The surface this nanobody covers is a largely hydrophobic patch, where leucines on the target's strands lie beside loops bearing phenylalanines, with acidic side chains around the rim. It belongs to a DUF2922 domain-containing protein from Lactobacillales.

Here is the target sequence: MRVLCLIEKVEGNQITLYNPETQNNITLSVPDDEIDIYESALKEAEDESLFVDGFNEPAFALVYYDTETENISFEGE

And here is the starting nanobody: QLQLVESGGGLVQAGGSMRLSCAASRNINNYVVGWHRQAPGKQRELVAKIFGTVPKYADSVKGRFTISRDNTKNTVYLQMNSLKVEDTAVYYCAAYDFGTREEYWGQGTQVTVSS

Folding the sequences together gives this model.
């Protein structure tokens, strides 16, 4: 089951996700070569100068979390 | 089909307060929900949006407006304080499904701020 989660923080190789379905945080280890992607998404979401009209613009660092495989993806299905 | 119904609009004096409500026909936990407004002769603009408990605001409303949600009622609120004549607009509730990229819009509620 894939759930849209908010990236709360990235610390080293760990990413903390907020799951709105459970209203809880989860912490996952991610591969070293993916850290920069998650850090960049979080930094863009925190940059209020990028707040623009519409929902498709950067404002939230969102990822899909698969509860069965524990995989993370920026792409929907 | 997700349906959104706004309420709470009306006439208010400058410096006053007003709270808008957006009731959803089903659970909206996985939606980015926001308020947009359109003043006469202007393009529609995003005012505020929220995902989970994390809000974002346009610079023009920061410190004056607060977006929040009550997941038990499938409802998103916009608390508007220190209202200005420039805030006069039709306010629309909108929800965005990140996975399908579908947008759902309410019919809008008029907010008029008099001096």
């Amino acid at each position: 089951m894939r759930v849209l989660c908010l990236i709360e923080k990235v610390e080293g190789n760990q990413i903390t996700l907020y799951n709105p379905e459970t209203q809880n945080n989860i912490t996952l280890s991610v591969p070293d070569d993916e850290i920069d992607i998650y850090e960049s998404a979080l930094k863009e979401a925190e940059d209020e100068s990028l707040f623009v009209d519409g929902f498709n613009e950067p404002a939230f660092a969102l990822v899909y979390y698969d509860t069965e495989t524990e995989n993370i993806s920026f792409e929907g299905e | 089909q997700l349906q959104l119904v706004e309420s709470g609009g009306g006439l208010v004096q400058a410096g006053g307060s007003m709270r808008l409500s957006c009731a959803a026909s089903r659970n909206i936990n996985n939606y980015v929900v926001g308020w947009h407004r359109q003043a006469p002769g202007k393009q529609r603009e995003l005012v505020a949006k929220i995902f989970g408990t994390v809000p974002k605001y346009a610079d023009s409303v920061k410190g004056r407006f607060t977006i929040s949600r009550d997941n038990t009622k499938n409802t998103v609120y916009l608390q508007m304080n220190s209202l200005k004549v420039e805030d006069t607009a039709v306010y629309y509730c909108a929800a965005y499904d990140f996975g399908t990229r579908e947008e759902y819009w309410g019919q809008g509620t008029q907010v008029t701020v008099s001096s």

Every structure and binding outcome we discuss is a computational estimate, and none has been measured. Residues are numbered sequentially along each chain, without an antibody numbering scheme. Each mutant is made from the running best, initially the starting nanobody, and every swap is in the binder.

We begin with Phe98Tyr in CDR3, where the phenylalanine rests against the target's Leu4 and Leu62. When binding is assessed, this mutant is predicted to bind more strongly than the running best. The tyrosine keeps Leu4 but loses steady contact with Leu62. Its hydroxyl finds no clear partner, so the contacts leave the gain unexplained. We carry Tyr98 forward.

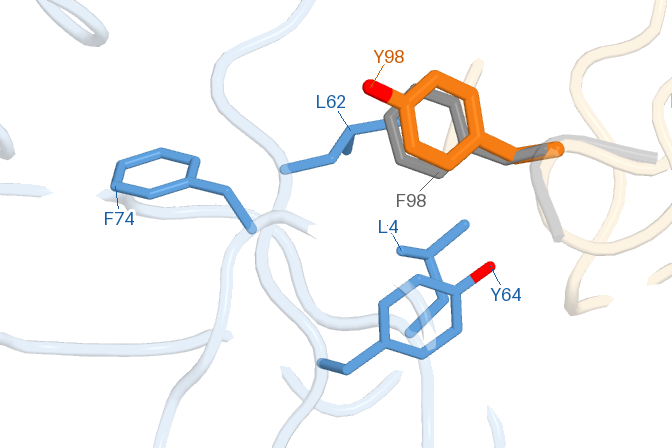
Phe98Tyr, with the old side chain in gray, the new one in orange, and the target's Leu4, Leu62, Tyr64 and Phe74 in blue. The close-ups each come from a single predicted structure, whose polar contacts are dashed; the discussion ignores those that don't recur across predictions.

Next come Asn29Ala, Lys56Met and Tyr96Met together. Asn29 in CDR1 touches target Pro20, and Tyr96 in CDR3 lies against target Phe55 and Asn56. Lys56 in CDR2 hydrogen-bonds to the backbone of target Ala45 and leans on the target's Phe51 and Phe60. In this mutant, the modelled association is far weaker than in the running best. No reliable pose emerges. Methionine cannot replace lysine's hydrogen bond, which may matter, but any of the swaps could be responsible.

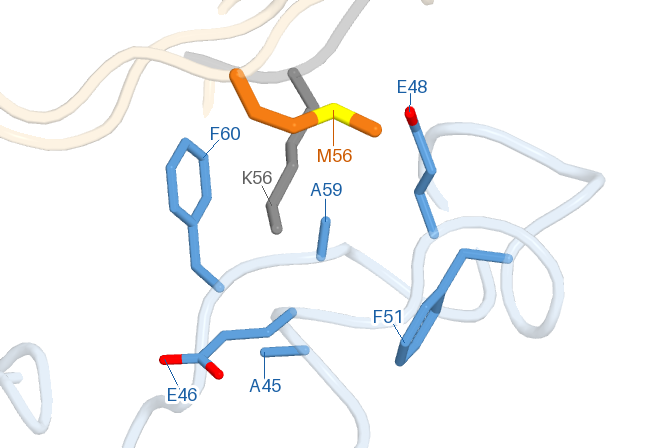
Lys56Met, with target residues including Ala45, Phe51 and Phe60.

Pro55Ala changes a CDR2 residue that has no lasting contact with the target. According to the prediction, it binds about as well as the running best. Alanine makes no steady contact either, and the loop apparently manages without proline's rigidity. We keep Pro55.

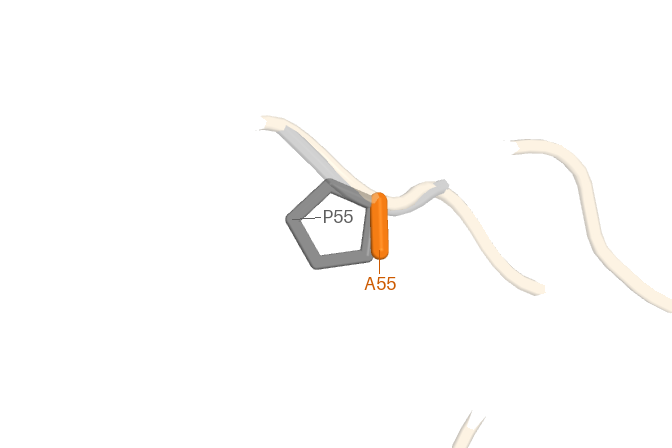
Pro55Ala, with no target residue near enough to draw.

Now consider Gly52Ala, Tyr98Trp and Gly99Arg. The glycines graze the target's Tyr18 and Tyr64, respectively, while Tyr98 sits on target Leu4. With these swaps in place, the target is expected to be engaged far worse than by the running best. The binder cannot be placed with confidence. Every swap adds bulk, so crowding is plausible, though we cannot say where.

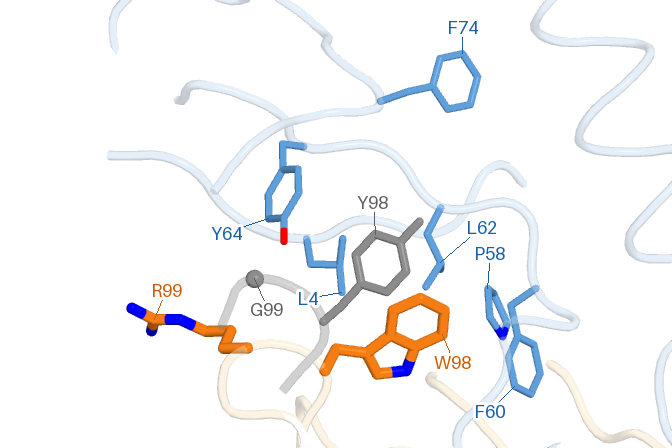
Tyr98Trp and Gly99Arg, with target residues including Leu4, Leu62 and Tyr64.

Another mutant combines Asn30Ser, Thr53Trp and Gly99Pro, one in each CDR. Asn30 hydrogen-bonds to target Glu21, Thr53 rests on target Tyr18, and Gly99 just reaches target Tyr64. By the prediction, this mutant should bind more avidly than the running best.

Ser30 only brushes the target's Pro20 and Glu21, but Trp53 both packs against and hydrogen-bonds to target Tyr18. Pro99 settles on target Tyr64, and the binder's Lys56 picks up target Ala59. Fitting rings against those tyrosines may outweigh the lost hydrogen bond, although no swap can take individual credit. All three go forward.

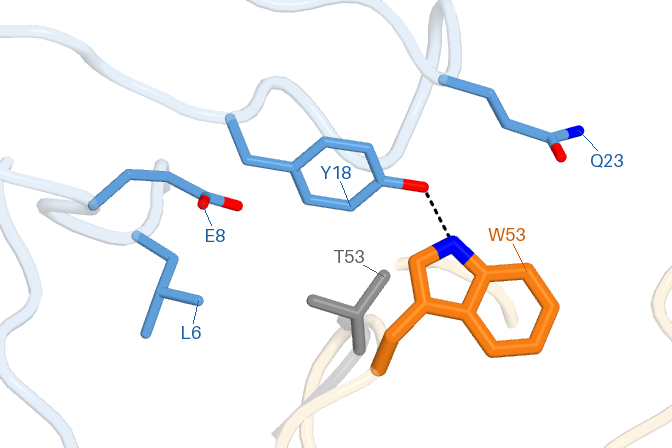
Thr53Trp, with the target's Leu6, Glu8, Tyr18 and Gln23.

We turn to Ser30Val, Gly34Thr and Phe51Tyr. Ser30 skims target Pro20 and Glu21, and Gly34 skims target Phe55. The binder's own Phe51, in CDR2, nestles among the target's Leu4, Leu6, Pro20, Phe60 and Leu62. Set against the running best, this mutant is a far weaker predicted binder. It has no dependable pose. A hydroxyl could be costly in that greasy pocket, but the accompanying swaps may also contribute.

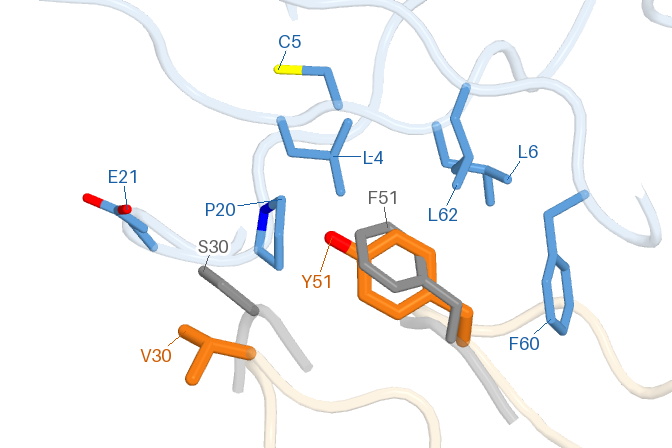
Phe51Tyr and Ser30Val, with target residues including Leu4, Leu6, Pro20, Glu21 and Phe60.

Phe51Leu changes that same pocket residue on its own. Assessed for binding, the mutant is predicted to hold the target far less strongly than the running best. No convincing complex forms in the model. Leucine is hydrophobic too, so the pocket seems to need the size and flat shape of the phenyl ring.

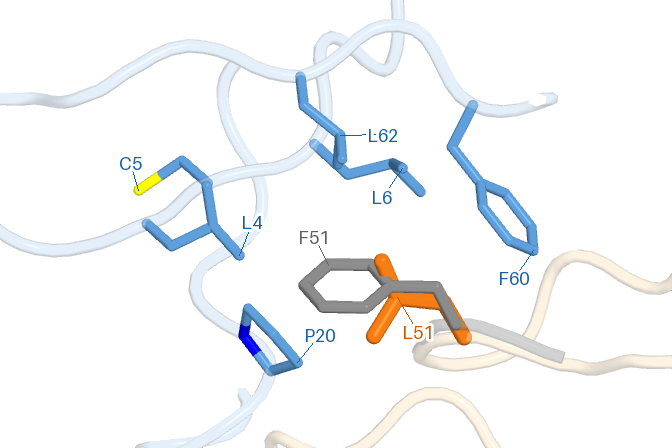
Phe51Leu, with target residues including Leu4, Leu6, Pro20, Phe60 and Leu62.

Take Lys49Met, Lys56Leu and Tyr98Ile. Both CDR2 lysines lie along the target's Phe51 and Phe60. Lys49 hydrogen-bonds to the target backbone at Gly54 and Glu57, and Lys56 at Ala45, while Tyr98 touches target Leu4. In this mutant, the computed association is much weaker than in the running best. The pose is too uncertain to read. Losing the lysines' hydrogen bonds may hurt, as may losing the tyrosine ring.

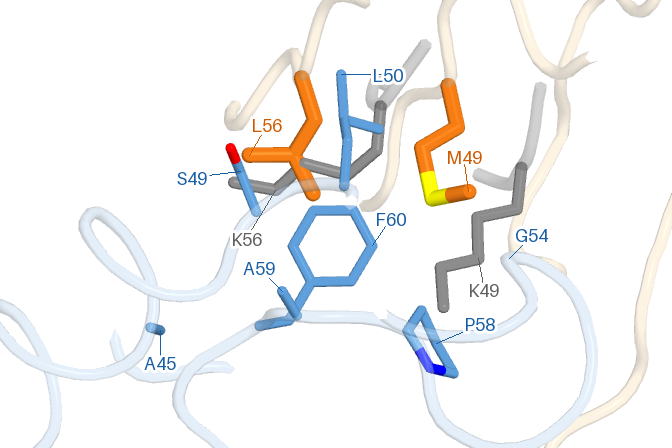
Lys49Met and Lys56Leu, with target residues including Ala45, Gly54 and Phe60.

Gly52Gln adds a side chain where CDR2 lightly touches target Tyr18. According to the prediction, it binds far worse than the running best. There is no trustworthy pose to inspect. The position may lack room or need a backbone shape that favors glycine, and either would fit the earlier mutant containing Gly52Ala.

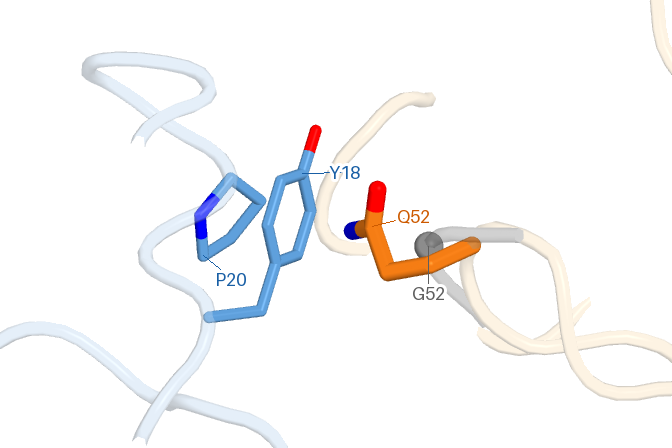
Gly52Gln, with the target's Tyr18 and Pro20.

Pro99Val replaces the CDR3 ring that rests on target Tyr64. With valine in place, predicted engagement is worse than for the running best. Valine contacts target Leu4 instead. The binder's Tyr98 gains target Phe60, but its Phe51 loses target Leu4 and its Lys56 loses target Ala59. Proline probably holds the loop in a shape that suits the surrounding contacts.

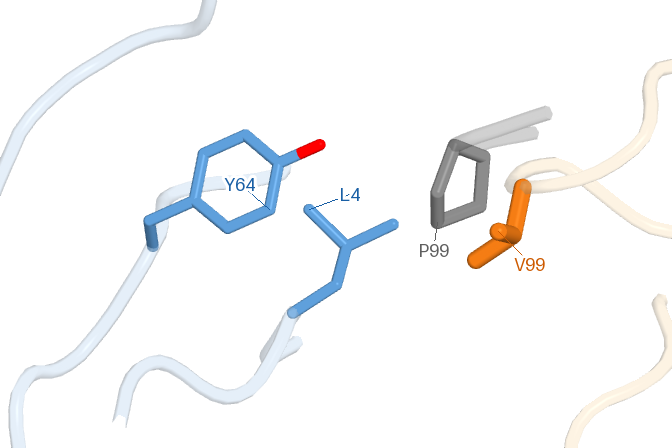
Pro99Val, with the target's Leu4 and Tyr64.

Tyr57Met alters a CDR2 residue in glancing contact with the target's Phe51. This mutant is expected to bind much as the running best does. Methionine makes the same faint contact, suggesting that the ring contributes little here. Tyr57 stays.

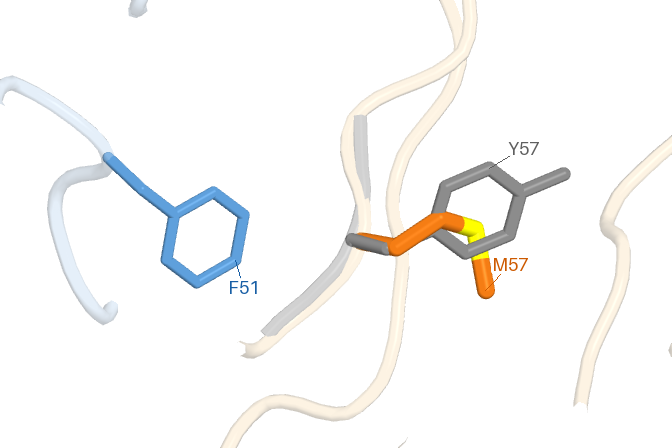
Tyr57Met, with the target's Phe51.

Now we combine Ser30Pro, Tyr96Gly and Pro99Leu. Ser30 grazes target Pro20 and Glu21, Tyr96 leans on target Phe55, and Pro99 on target Tyr64. Set against the running best, this is a much weaker binder in the model. The pose shifts, leaving Pro30 and Gly96 with only faint contacts and Leu99 on target Leu4. The binder's Phe51 loses target Leu4 and Leu62, and its Lys49 loses the hydrogen bond to target Gly54. The resemblance to Pro99Val suggests that position 99 accounts for some of the loss.

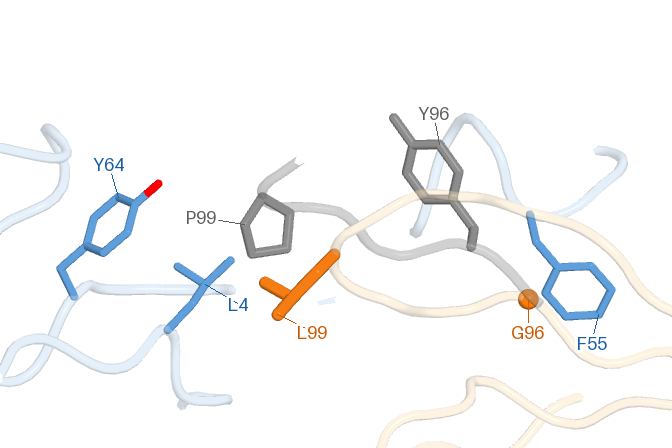
Pro99Leu and Tyr96Gly, with the target's Leu4, Phe55 and Tyr64.

Next are Val33Met, Tyr96Trp and Tyr98Met. Val33 in CDR1 just reaches target Phe55, Tyr96 packs against it, and Tyr98 meets target Leu4. On assessment, the mutant is predicted to bind far less strongly than the running best. Met33 has no steady contact, Trp96 moves to target Asn56, and Met98 keeps Leu4. The binder's Phe51, Lys56 and Pro99 lose target Leu4, Ala59 and Tyr64, respectively, so together the swaps seem to loosen packing elsewhere.

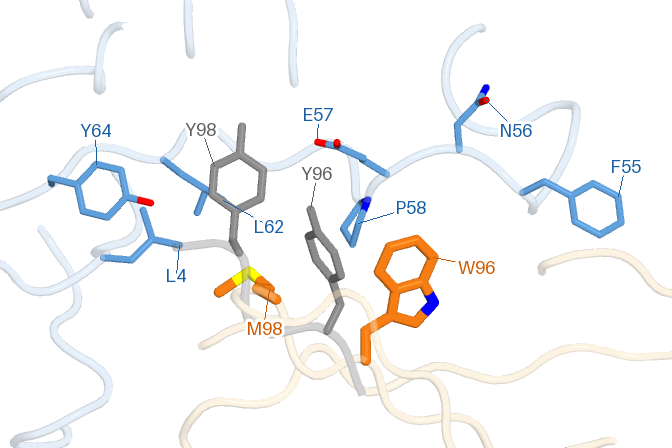
Tyr98Met and Tyr96Trp, with target residues including Leu4, Phe55, Asn56 and Tyr64.

Ser30Met lengthens the CDR1 side chain that brushes target Pro20 and Glu21. In this mutant, the predicted hold on the target is weaker than in the running best. Yet methionine packs against the target's Val3, Leu4, Pro20 and Glu21, so the contacts do not explain the loss. Touching more of the target need not improve a design.

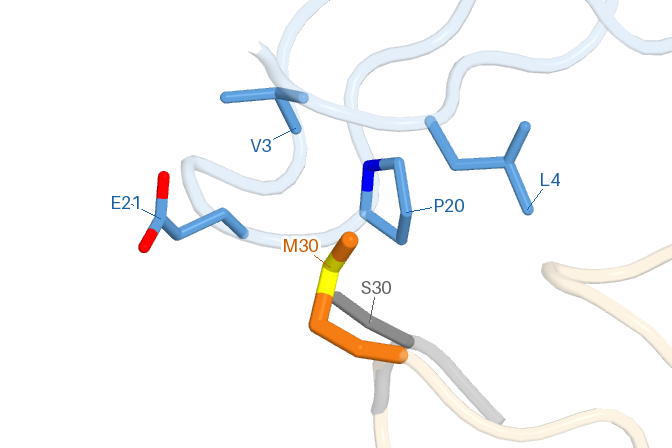
Ser30Met, with the target's Val3, Leu4, Pro20 and Glu21.

Tyr96Glu puts an acid in place of the CDR3 ring lying on target Phe55. According to the prediction, this mutant binds better than the running best. Glu96 has no steady target contact, and the pose shifts. The binder's Asn29 now packs against and hydrogen-bonds to target Glu21, and its Phe51 gains target Cys5. Its Val32 and His36 leave target Phe55, and its Lys49 gives up the hydrogen bond to target Gly54. The benefit therefore seems indirect, perhaps coming from the new seating. We carry Glu96 forward.

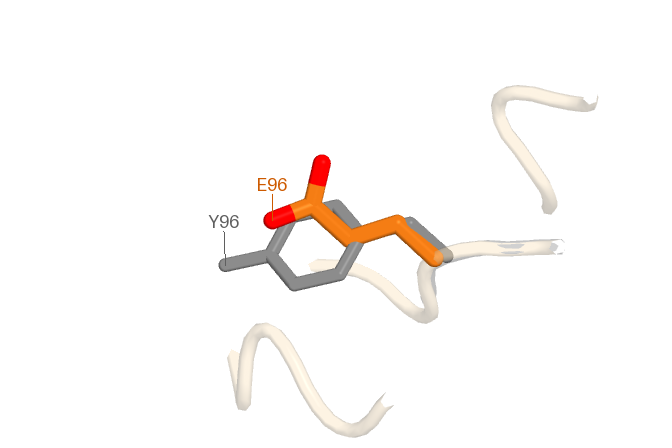
Tyr96Glu, with the old binder laid onto the new pose and no target residue near enough to draw.

Val32Ala trims a CDR1 side chain resting on target Phe60. With alanine in place, the target is expected to be engaged far worse than by the running best. Alanine scarcely reaches Phe60, and the binder moves. Its Asn29 trades target Glu21 for Tyr18 and Gln23, and its framework Leu46 loses target Phe55. Valine's branches probably help prop the binder in position.

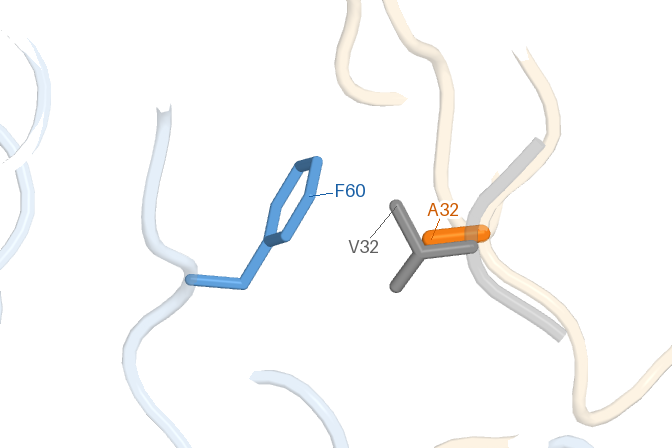
Val32Ala beside target Phe60, with the old binder laid onto the new pose.

Asn29Arg changes the residue that lies against target Pro20 and hydrogen-bonds to target Glu21. By the prediction, this mutant should bind far less avidly than the running best. No pose is reliable. We might expect arginine to pair with the glutamate, but it may be too long for a spot that suits a short amide.

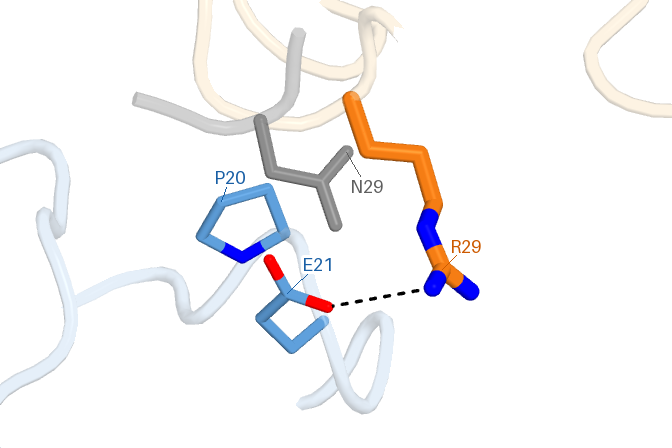
Asn29Arg, with the target's Pro20 and Glu21.

Lys49Leu replaces a lysine that now lies against the target's Phe55 and Phe60. Set against the running best, it is a weaker predicted binder. Leucine keeps both contacts, but the pose shifts, and the binder's Lys56 loses its packing against target Glu57 and Pro58, along with its hydrogen bond to the Pro58 backbone. Lysine's reach, or its charge near this acidic loop, may help maintain the seating.

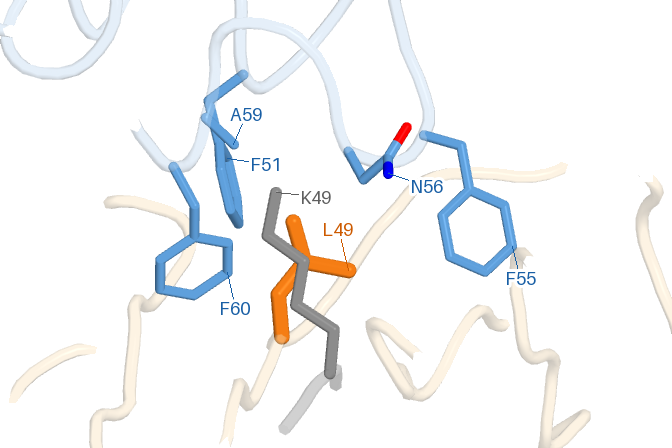
Lys49Leu, with target residues including Phe55, Asn56 and Phe60.

Consider Trp53Arg, Pro55Ala and Pro99Glu. Trp53 touches target Gln23 and hydrogen-bonds through its backbone to target Tyr18. Pro55 skims target Glu57, and Pro99 rests on target Tyr64. When binding is assessed, this mutant is predicted to bind far less strongly than the running best.

In a shifted pose, Arg53 forms a salt bridge with target Glu8, hydrogen-bonds to target Asn25 and lies on target Tyr18. Ala55 and Glu99 only graze the target. Despite other new contacts, the binder's Asn29 loses target Glu21 and its Leu46 loses target Phe55. The new polar pairings apparently cannot repay those losses, though we cannot single out a swap.

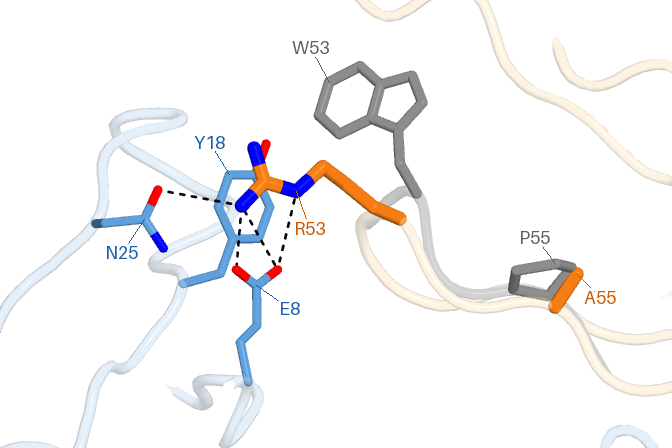
Trp53Arg and Pro55Ala with the target's Glu8, Tyr18 and Asn25, the old binder laid onto the new pose.

The best design overall is thus the one reached with Tyr96Glu, which also carries Asn30Ser, Thr53Trp, Phe98Tyr and Gly99Pro. It is predicted to bind far better than the starting nanobody, with moderate confidence in the modelled interface.

Here is its sequence: QLQLVESGGGLVQAGGSMRLSCAASRNINSYVVGWHRQAPGKQRELVAKIFGWVPKYADSVKGRFTISRDNTKNTVYLQMNSLKVEDTAVYYCAAEDYPTREEYWGQGTQVTVSS

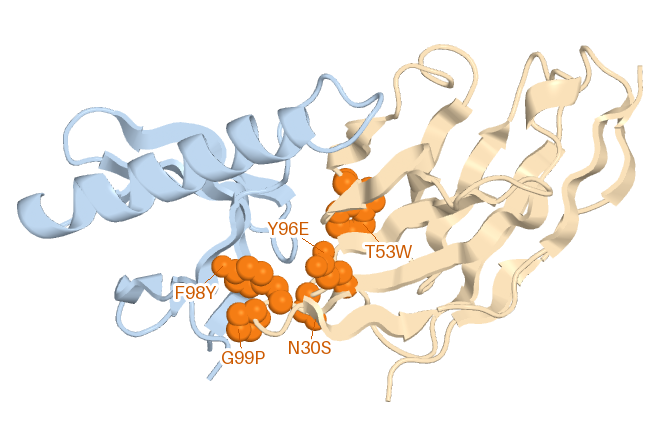
The whole final complex, with the target in pale blue, the binder in pale orange, and side chains that differ from the start as orange spheres.

So what does this target want from a binder? The predictions favor an interface centered on CDR2, with phenylalanine at binder position 51 filling the pocket around the target's Leu4, Leu6, Pro20, Phe60 and Leu62, and glycine beside it at 52. Valines at 32 and 54 cover target Phe60, while lysines at 49 and 56 offer long stems for packing and charged tips near an acidic loop. In the final model the framework helps too, with Leu46 on target Phe55, Asp59 hydrogen-bonded to target Asn56, and Lys62 paired with target Glu57.

Around that center, the predictions favor asparagine at binder position 29 facing target Glu21, serine over methionine at 30, and Tyr98 and Pro99 against the strands bearing target Leu4, Leu62 and Tyr64. Tryptophan suits 53, although its benefit is never isolated, and glutamate is preferred to tyrosine at 96 without any steady contact. Positions 55 and 57 tolerate the single swaps tried. What the predictions advise against is reshaping the binder's Phe51, enlarging Gly52, shrinking Val32, or replacing Lys49 or Pro99 with a branched hydrophobic side chain. Nor do they reward adding arginine simply because the target is acidic.